# Side-chain replacements in a minibinder against a winged helix-turn-helix transcriptional regulator

The binder covers a surface of this winged helix-turn-helix transcriptional regulator that combines acidic helical residues, neighbouring loops and strands, and a hydrophobic patch on a late helix. The 74-residue minibinder meets it mainly with its first helix, supported by its second. All structures and binding outcomes here are computed, and none rests on an affinity measurement.

Target: MKKIKYGAFCELYGKSLRNRALEYVLELNRLDFAVGDLAREIGISRPKAYQIIGELEKEELVRKSRIVGGTQLYVLNETDGRVKILRKAFRECLKSVMEYHEAGKIALSA

Starting binder: NEKEKEEIEGYETQLELIKLLRFVNWLIAKRKMGFKDYDKALEIAEKAINAGSVEEQKKYVKELKKLLKEVEKQ

Predicted starting complex, target first:
Amino acid sequence: MKKIKYGAFCELYGKSLRNRALEYVLELNRLDFAVGDLAREIGISRPKAYQIIGELEKEELVRKSRIVGGTQLYVLNETDGRVKILRKAFRECLKSVMEYHEAGKIALSA
Amino acid sequence: NEKEKEEIEGYETQLELIKLLRFVNWLIAKRKMGFKDYDKALEIAEKAINAGSVEEQKKYVKELKKLLKEVEKQ
């Protein structure tokens, strides 16, 4: 059984499967993805992954991009105002952890 | 056909890049990566994303993987 690896975004906003899937999409920057690969990579069932991505698509947070080898790919809907907010929040979560990392090293040295 | 095979190979290489980008974020969460290494990782990742061929993309994917292995050892 594979453990789900939660990043800084999930640590702050909650360790739900929806947030982990959203974090996966945010981690990719502008790269598109197959839902089956998302399921495999974050350790959830394919039916659950399709349910979550379908919900995100209905909410217009992700959109269909292209078809590769018969498989529909999806990508973050980067023009959506809420997506812009999420991308900034994700980047700030990462920066905050790195700031604490650097500050912790200085504190230990003192 | 050859076009379809090329698209599939291209996505397979992209999936490797995706795994490395996730690993970067994991290393940050584990407190193993600071700003200098993060900036370097993103620079290599951008080159991989903007690569003009699958072969060029594979080059930068390999370079990124090497960097992240060194960062993980710290």

Each variant is compared with the baseline, the best design up to that point. All replacements are in the binder.

## 1. Leu17Phe + Asn25Ser

Consider Leu17Phe + Asn25Ser: predicted affinity is lowered. In the first helix, Phe17 keeps leucine's contact with target Leu31. Ser25 still meets target Glu27 but appears too short to reach Leu94, and binder Ile49 leaves target Leu31. The starting design remains the baseline.

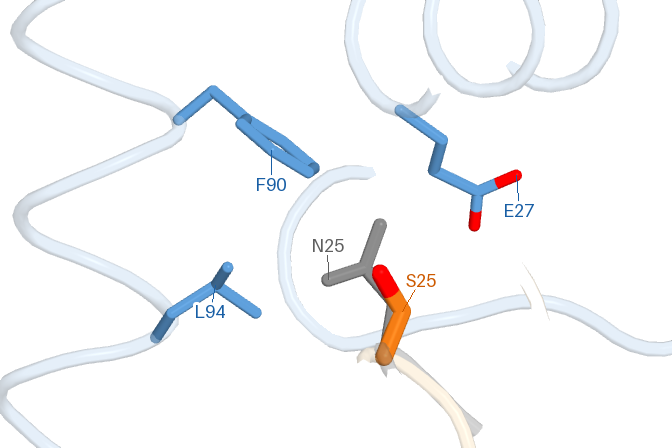
Asn25Ser near target Glu27, Phe90 and Leu94, with the old side chain gray, the new one orange and target residues blue. Here and below, any dashes link polar atoms that lie close in one sampled model; only those that persist from model to model count as bonds in the text.

## 2. Glu7Asp + Tyr38Lys

One would expect Glu7Asp + Tyr38Lys to bind far more weakly. Asp7 settles against target Val68, which glutamate only grazed. In the second helix, Tyr38 covered target Leu94 and Met98, whereas lysine retains only Met98. A charged chain probably suits this hydrophobic patch poorly, and the pair is dropped.

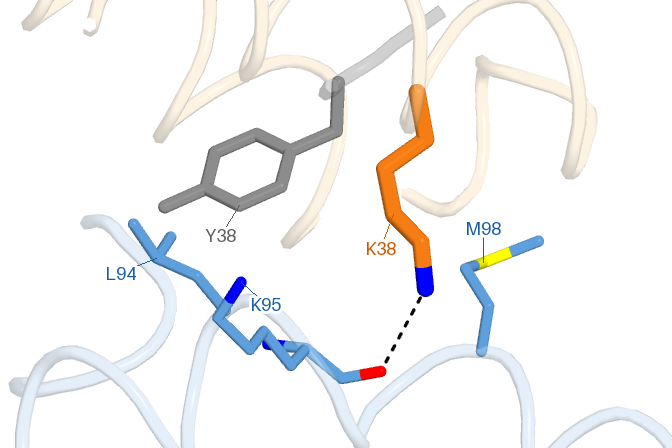
Tyr38Lys beside target Leu94, Lys95 and Met98.

## 3. Gln14Val + Ile18Leu

Introducing Gln14Val + Ile18Leu brings a steep decline in predicted binding, and the variant is discarded. Gln14 hydrogen-bonded to target Asp32 and Arg66, which valine's side chain cannot do, while Ile18 rested on target Tyr24 and Leu28. No reliable binding arrangement emerges, so new contacts cannot be described.

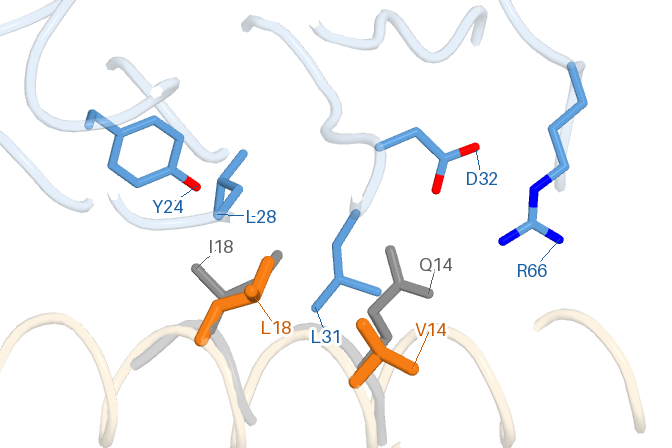
Gln14Val + Ile18Leu with target Tyr24, Leu28, Leu31, Asp32 and Arg66.

## 4. Trp26Ile + Arg31Gly

With Trp26Ile + Arg31Gly, predicted affinity is raised. Ile26 gives up tryptophan's contact with target Lys5. Gly31, in the binder's loop, preserves a backbone hydrogen bond to target His101, and the backbones of binder Ile28 and Ala29 now bond there too. Glycine's flexibility may let the helix end settle. Both replacements enter the baseline.

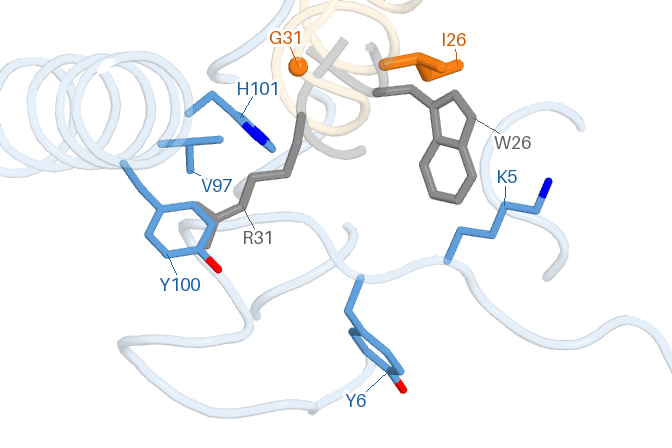
Trp26Ile + Arg31Gly near target Lys5, Tyr6, Val97 and His101.

## 5. Glu4Leu + Leu21Lys

Glu4Leu + Leu21Lys is expected to bind more weakly and is set aside. Leu4, previously away from the interface, merely brushes target Gly69. Lys21 keeps target Leu28 and adds Leu31, but places a charge among leucines, which may be costly. Binder Glu46 and Ile49 also lose target Asn29.

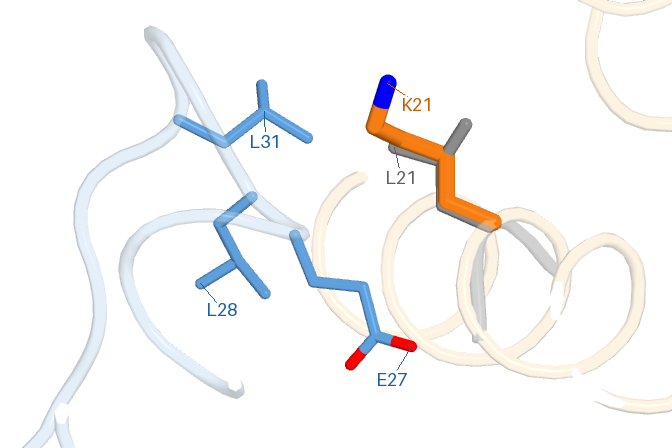
Leu21Lys among target Glu27, Leu28 and Leu31.

## 6. Tyr11Leu + Lys30Leu

Tyr11Leu + Lys30Leu produces a large decline in modelled binding and is not retained. Tyr11 hydrogen-bonded to target Asp37 and the Ala34 backbone while resting on Leu73. Leucine lacks the hydroxyl and meets target Val68 instead, and binder residues 15, 18 and 19 also shed contacts. Position 30 only skims target His101 either way.

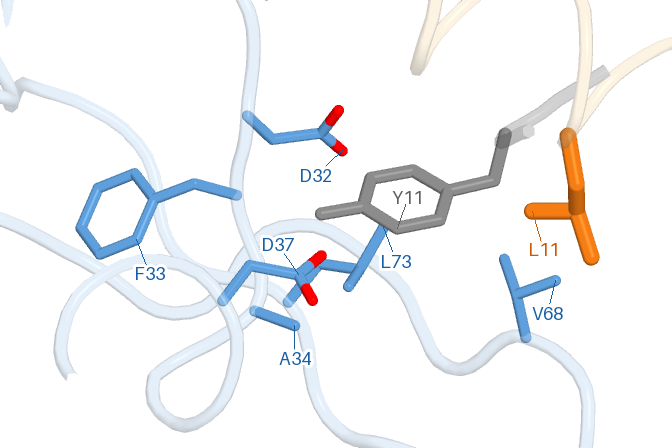
Tyr11Leu with target Ala34, Asp37, Val68 and Leu73.

## 7. Ile8Leu + Tyr11Val

For Ile8Leu + Tyr11Val, computed affinity is sharply lowered. Leu8 loses isoleucine's contact with target Gly69. Val11 trades tyrosine's hydrogen bonds and ring packing for target Val68, again suggesting that hydrophobic contact alone is insufficient here. The baseline stands.

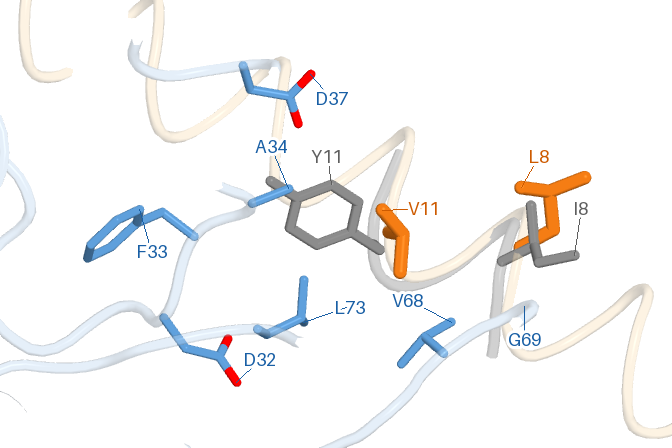
Ile8Leu + Tyr11Val with target Ala34, Asp37, Val68, Gly69 and Leu73.

## 8. Leu21Glu + Ile28His

One would expect Leu21Glu + Ile28His to bind much more weakly, so neither is kept. Leu21 lay against target Leu28, and Ile28 against target Leu94, Val97 and Met98. The variant's placement on the target is uncertain, plausibly because both hydrophobic contacts receive polar side chains.

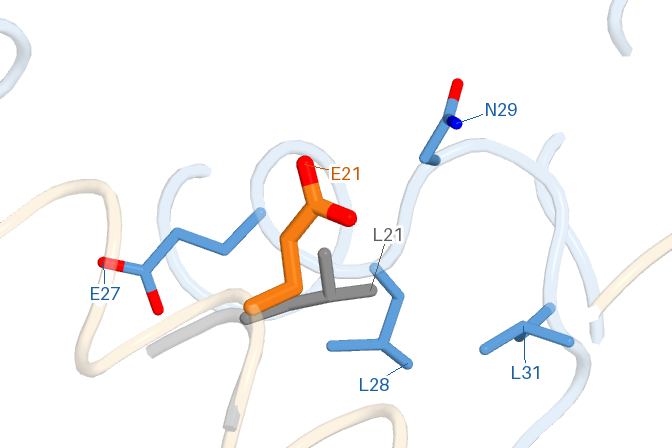
Leu21Glu, laid onto the baseline's pose, near target Glu27, Leu28, Asn29 and Leu31.

## 9. Leu17Tyr + Leu21Met

Introducing Leu17Tyr + Leu21Met gives a decline in predicted binding. Tyr17 simply maintains the contact with target Leu31. Met21 leaves target Leu28 and only grazes Glu27, suggesting that leucine's shape matters as well as its hydrophobicity. Binder Glu46 and Ile49 again lose target Asn29, and both leucines stay.

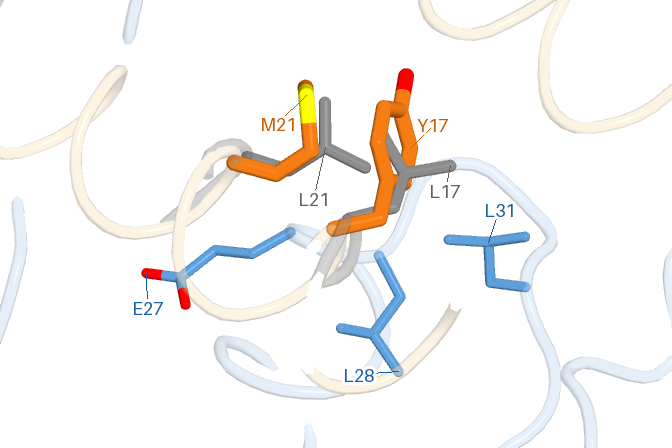
Leu17Tyr + Leu21Met beside target Glu27, Leu28 and Leu31.

## 10. Tyr11Ile + Glu46Asp

Consider Tyr11Ile + Glu46Asp: predicted affinity is greatly lowered. Asp46 preserves the hydrogen bond to target Asn29 and the salt bridge to Arg30. Ile11, like leucine and valine, exchanges tyrosine's contacts for target Val68, making it the likelier cause. The baseline is unchanged.

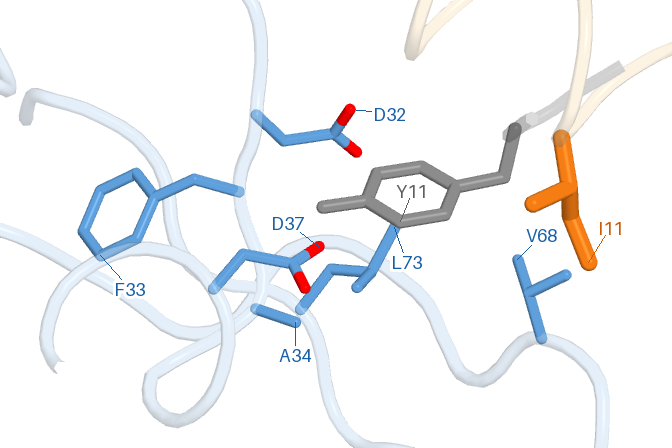
Tyr11Ile with target Ala34, Asp37, Val68 and Leu73.

## 11. Glu7Ala + Phe35Pro

Glu7Ala + Phe35Pro is expected to bind less tightly and is not adopted. Position 7 stays marginal, skimming target Val68. Phe35 spanned target Lys95, Met98 and Glu99, but proline reaches only Met98 and may also disturb the binder's second helix.

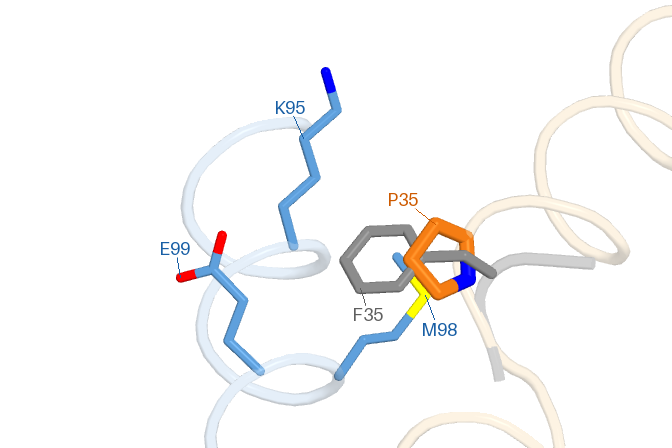
Phe35Pro against target Lys95, Met98 and Glu99.

## 12. Glu7Ala + Asn50Asp

Glu7Ala + Asn50Asp yields an improvement in modelled binding. Ala7 again makes little contact. Asn50 had no stable partner, whereas aspartate forms a salt bridge with target Arg30, which binder Ile49 now also touches. This charge pairing may outweigh contacts lost by binder Tyr11, Leu15 and Ile18. Both replacements are carried forward.

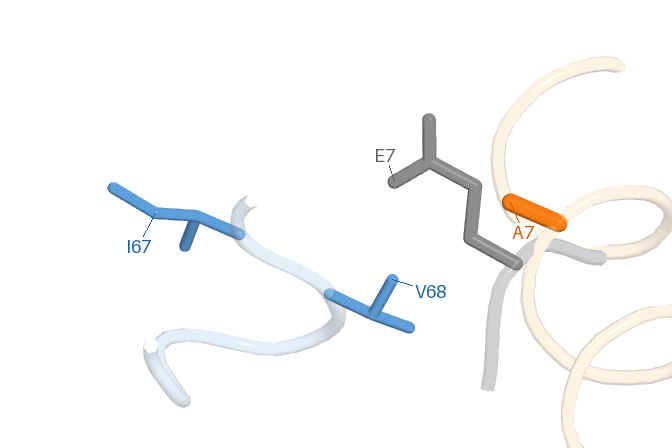
Glu7Ala near target Ile67 and Val68.

## 13. Ala29Val + Tyr38Phe

With Ala29Val + Tyr38Phe, computed affinity is raised. The larger Val29 reaches target Gly7 and Ala8 while keeping its backbone bond to His101. Phe38 still covers target Leu94 and Met98, so the hydroxyl seems dispensable. Binder Tyr11, Leu15 and Ile18 recover their lost contacts, and this variant becomes the baseline.

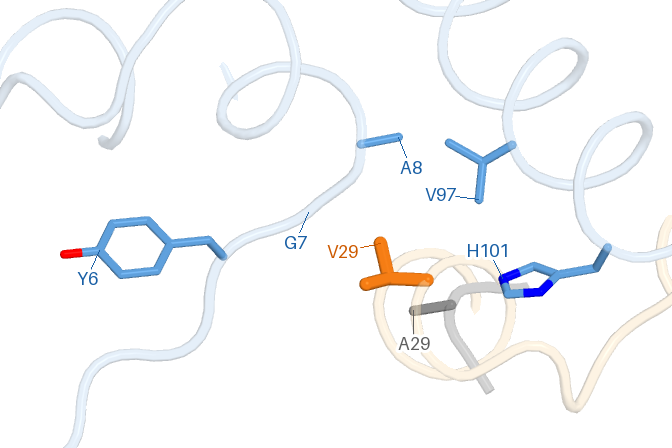
Ala29Val with target Gly7, Ala8, Val97 and His101.

## 14. Gln14Glu + Arg22Lys

One would expect Gln14Glu + Arg22Lys to bind more weakly. Glu14 forms a salt bridge with target Arg66 but faces a like charge at Asp32, glutamine's former hydrogen-bond partner. Arg22 bridged target Glu27 and Glu41 and lay on Tyr24, whereas lysine keeps only the Glu41 salt bridge. Neither replacement is retained.

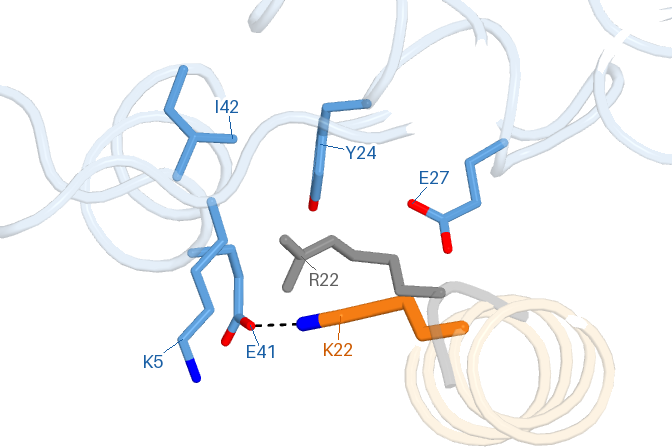
Arg22Lys among target Tyr24, Glu27 and Glu41.

## 15. Ile18Gln + Asp50Tyr

Introducing Ile18Gln + Asp50Tyr brings a decline in predicted binding. Gln18 keeps target Leu28 and hydrogen-bonds to Tyr24 and the Asp32 backbone, but gives up packing on Tyr24. Tyr50 exchanges the salt bridge to target Arg30 for a hydrogen bond, and binder Lys19 loses target Glu41. The new bonds apparently do not compensate, and the baseline holds.

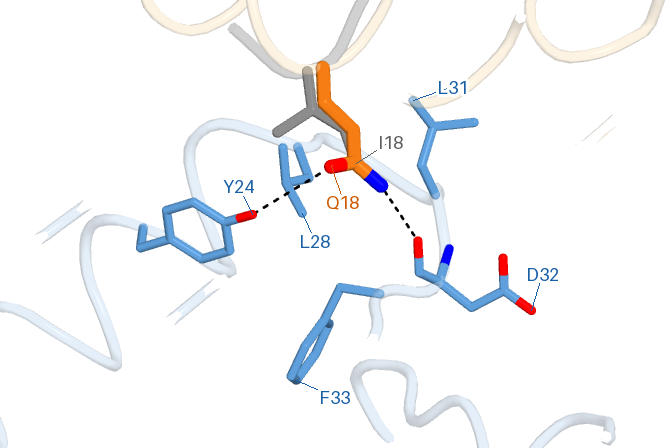
Ile18Gln with target Tyr24, Leu28 and Asp32.

## 16. Arg22Lys + Phe38Tyr

For Arg22Lys + Phe38Tyr, predicted affinity is lowered and the baseline is kept. Tyr38 makes the same contacts as phenylalanine. Lys22 again holds only target Glu41, and binder Ile8, Tyr11 and Leu15 lose contacts. Arginine's broad guanidinium group seems better able to span two acidic side chains.

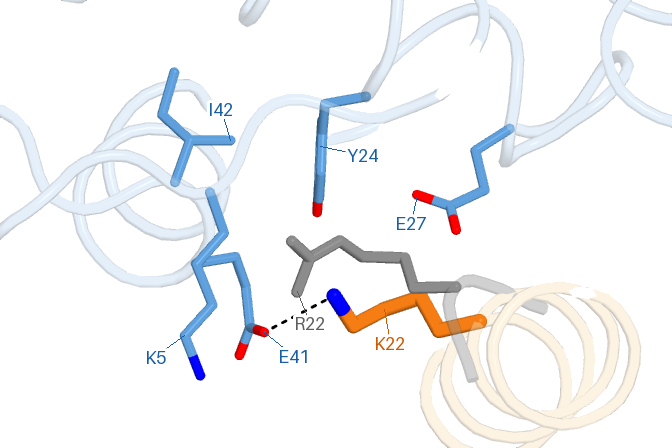
Arg22Lys beside target Tyr24, Glu27 and Glu41.

## The best design

Variant 13 is the best overall, with a confidently modelled interface and far stronger predicted binding than the start. It carries Glu7Ala + Trp26Ile + Ala29Val + Arg31Gly + Tyr38Phe + Asn50Asp. These arrived in pairs, so their individual contributions are unresolved.

Final binder: NEKEKEAIEGYETQLELIKLLRFVNILIVKGKMGFKDFDKALEIAEKAIDAGSVEEQKKYVKELKKLLKEVEKQ

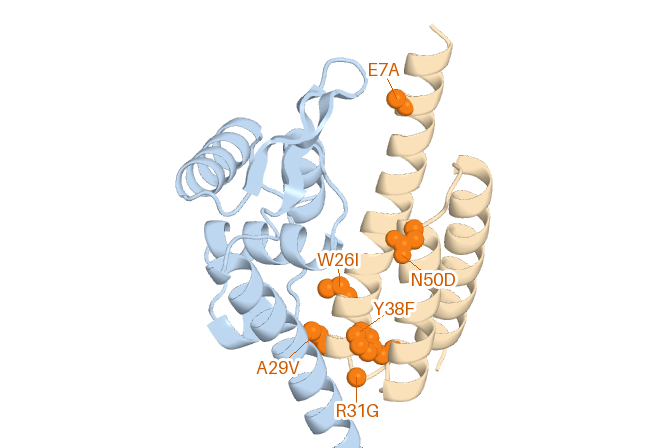
The final complex, with the target pale blue, the binder pale orange and side chains that differ from the start as orange spheres.

## What this target wants from a binder

The predictions favor a first helix with specific polar partners: Tyr11 for target Ala34 and Asp37, Gln14 for target Asp32 and Arg66, and Arg22 for target Glu27 and Glu41. They favor hydrophobic Ile18 and Leu21 against target Leu28, and Ile28 with aromatic rings at 35 and 38 over the patch around target Met98. Val29 and Gly31 accompany backbone bonding to target His101, while acidic binder residues at 46 and 50 complement target Arg30.

Judging from these paired replacements, the predictions disfavor aliphatic side chains at binder position 11, lysine at 22, proline at 35, and charged or polar groups at 18, 21, 28 and 38.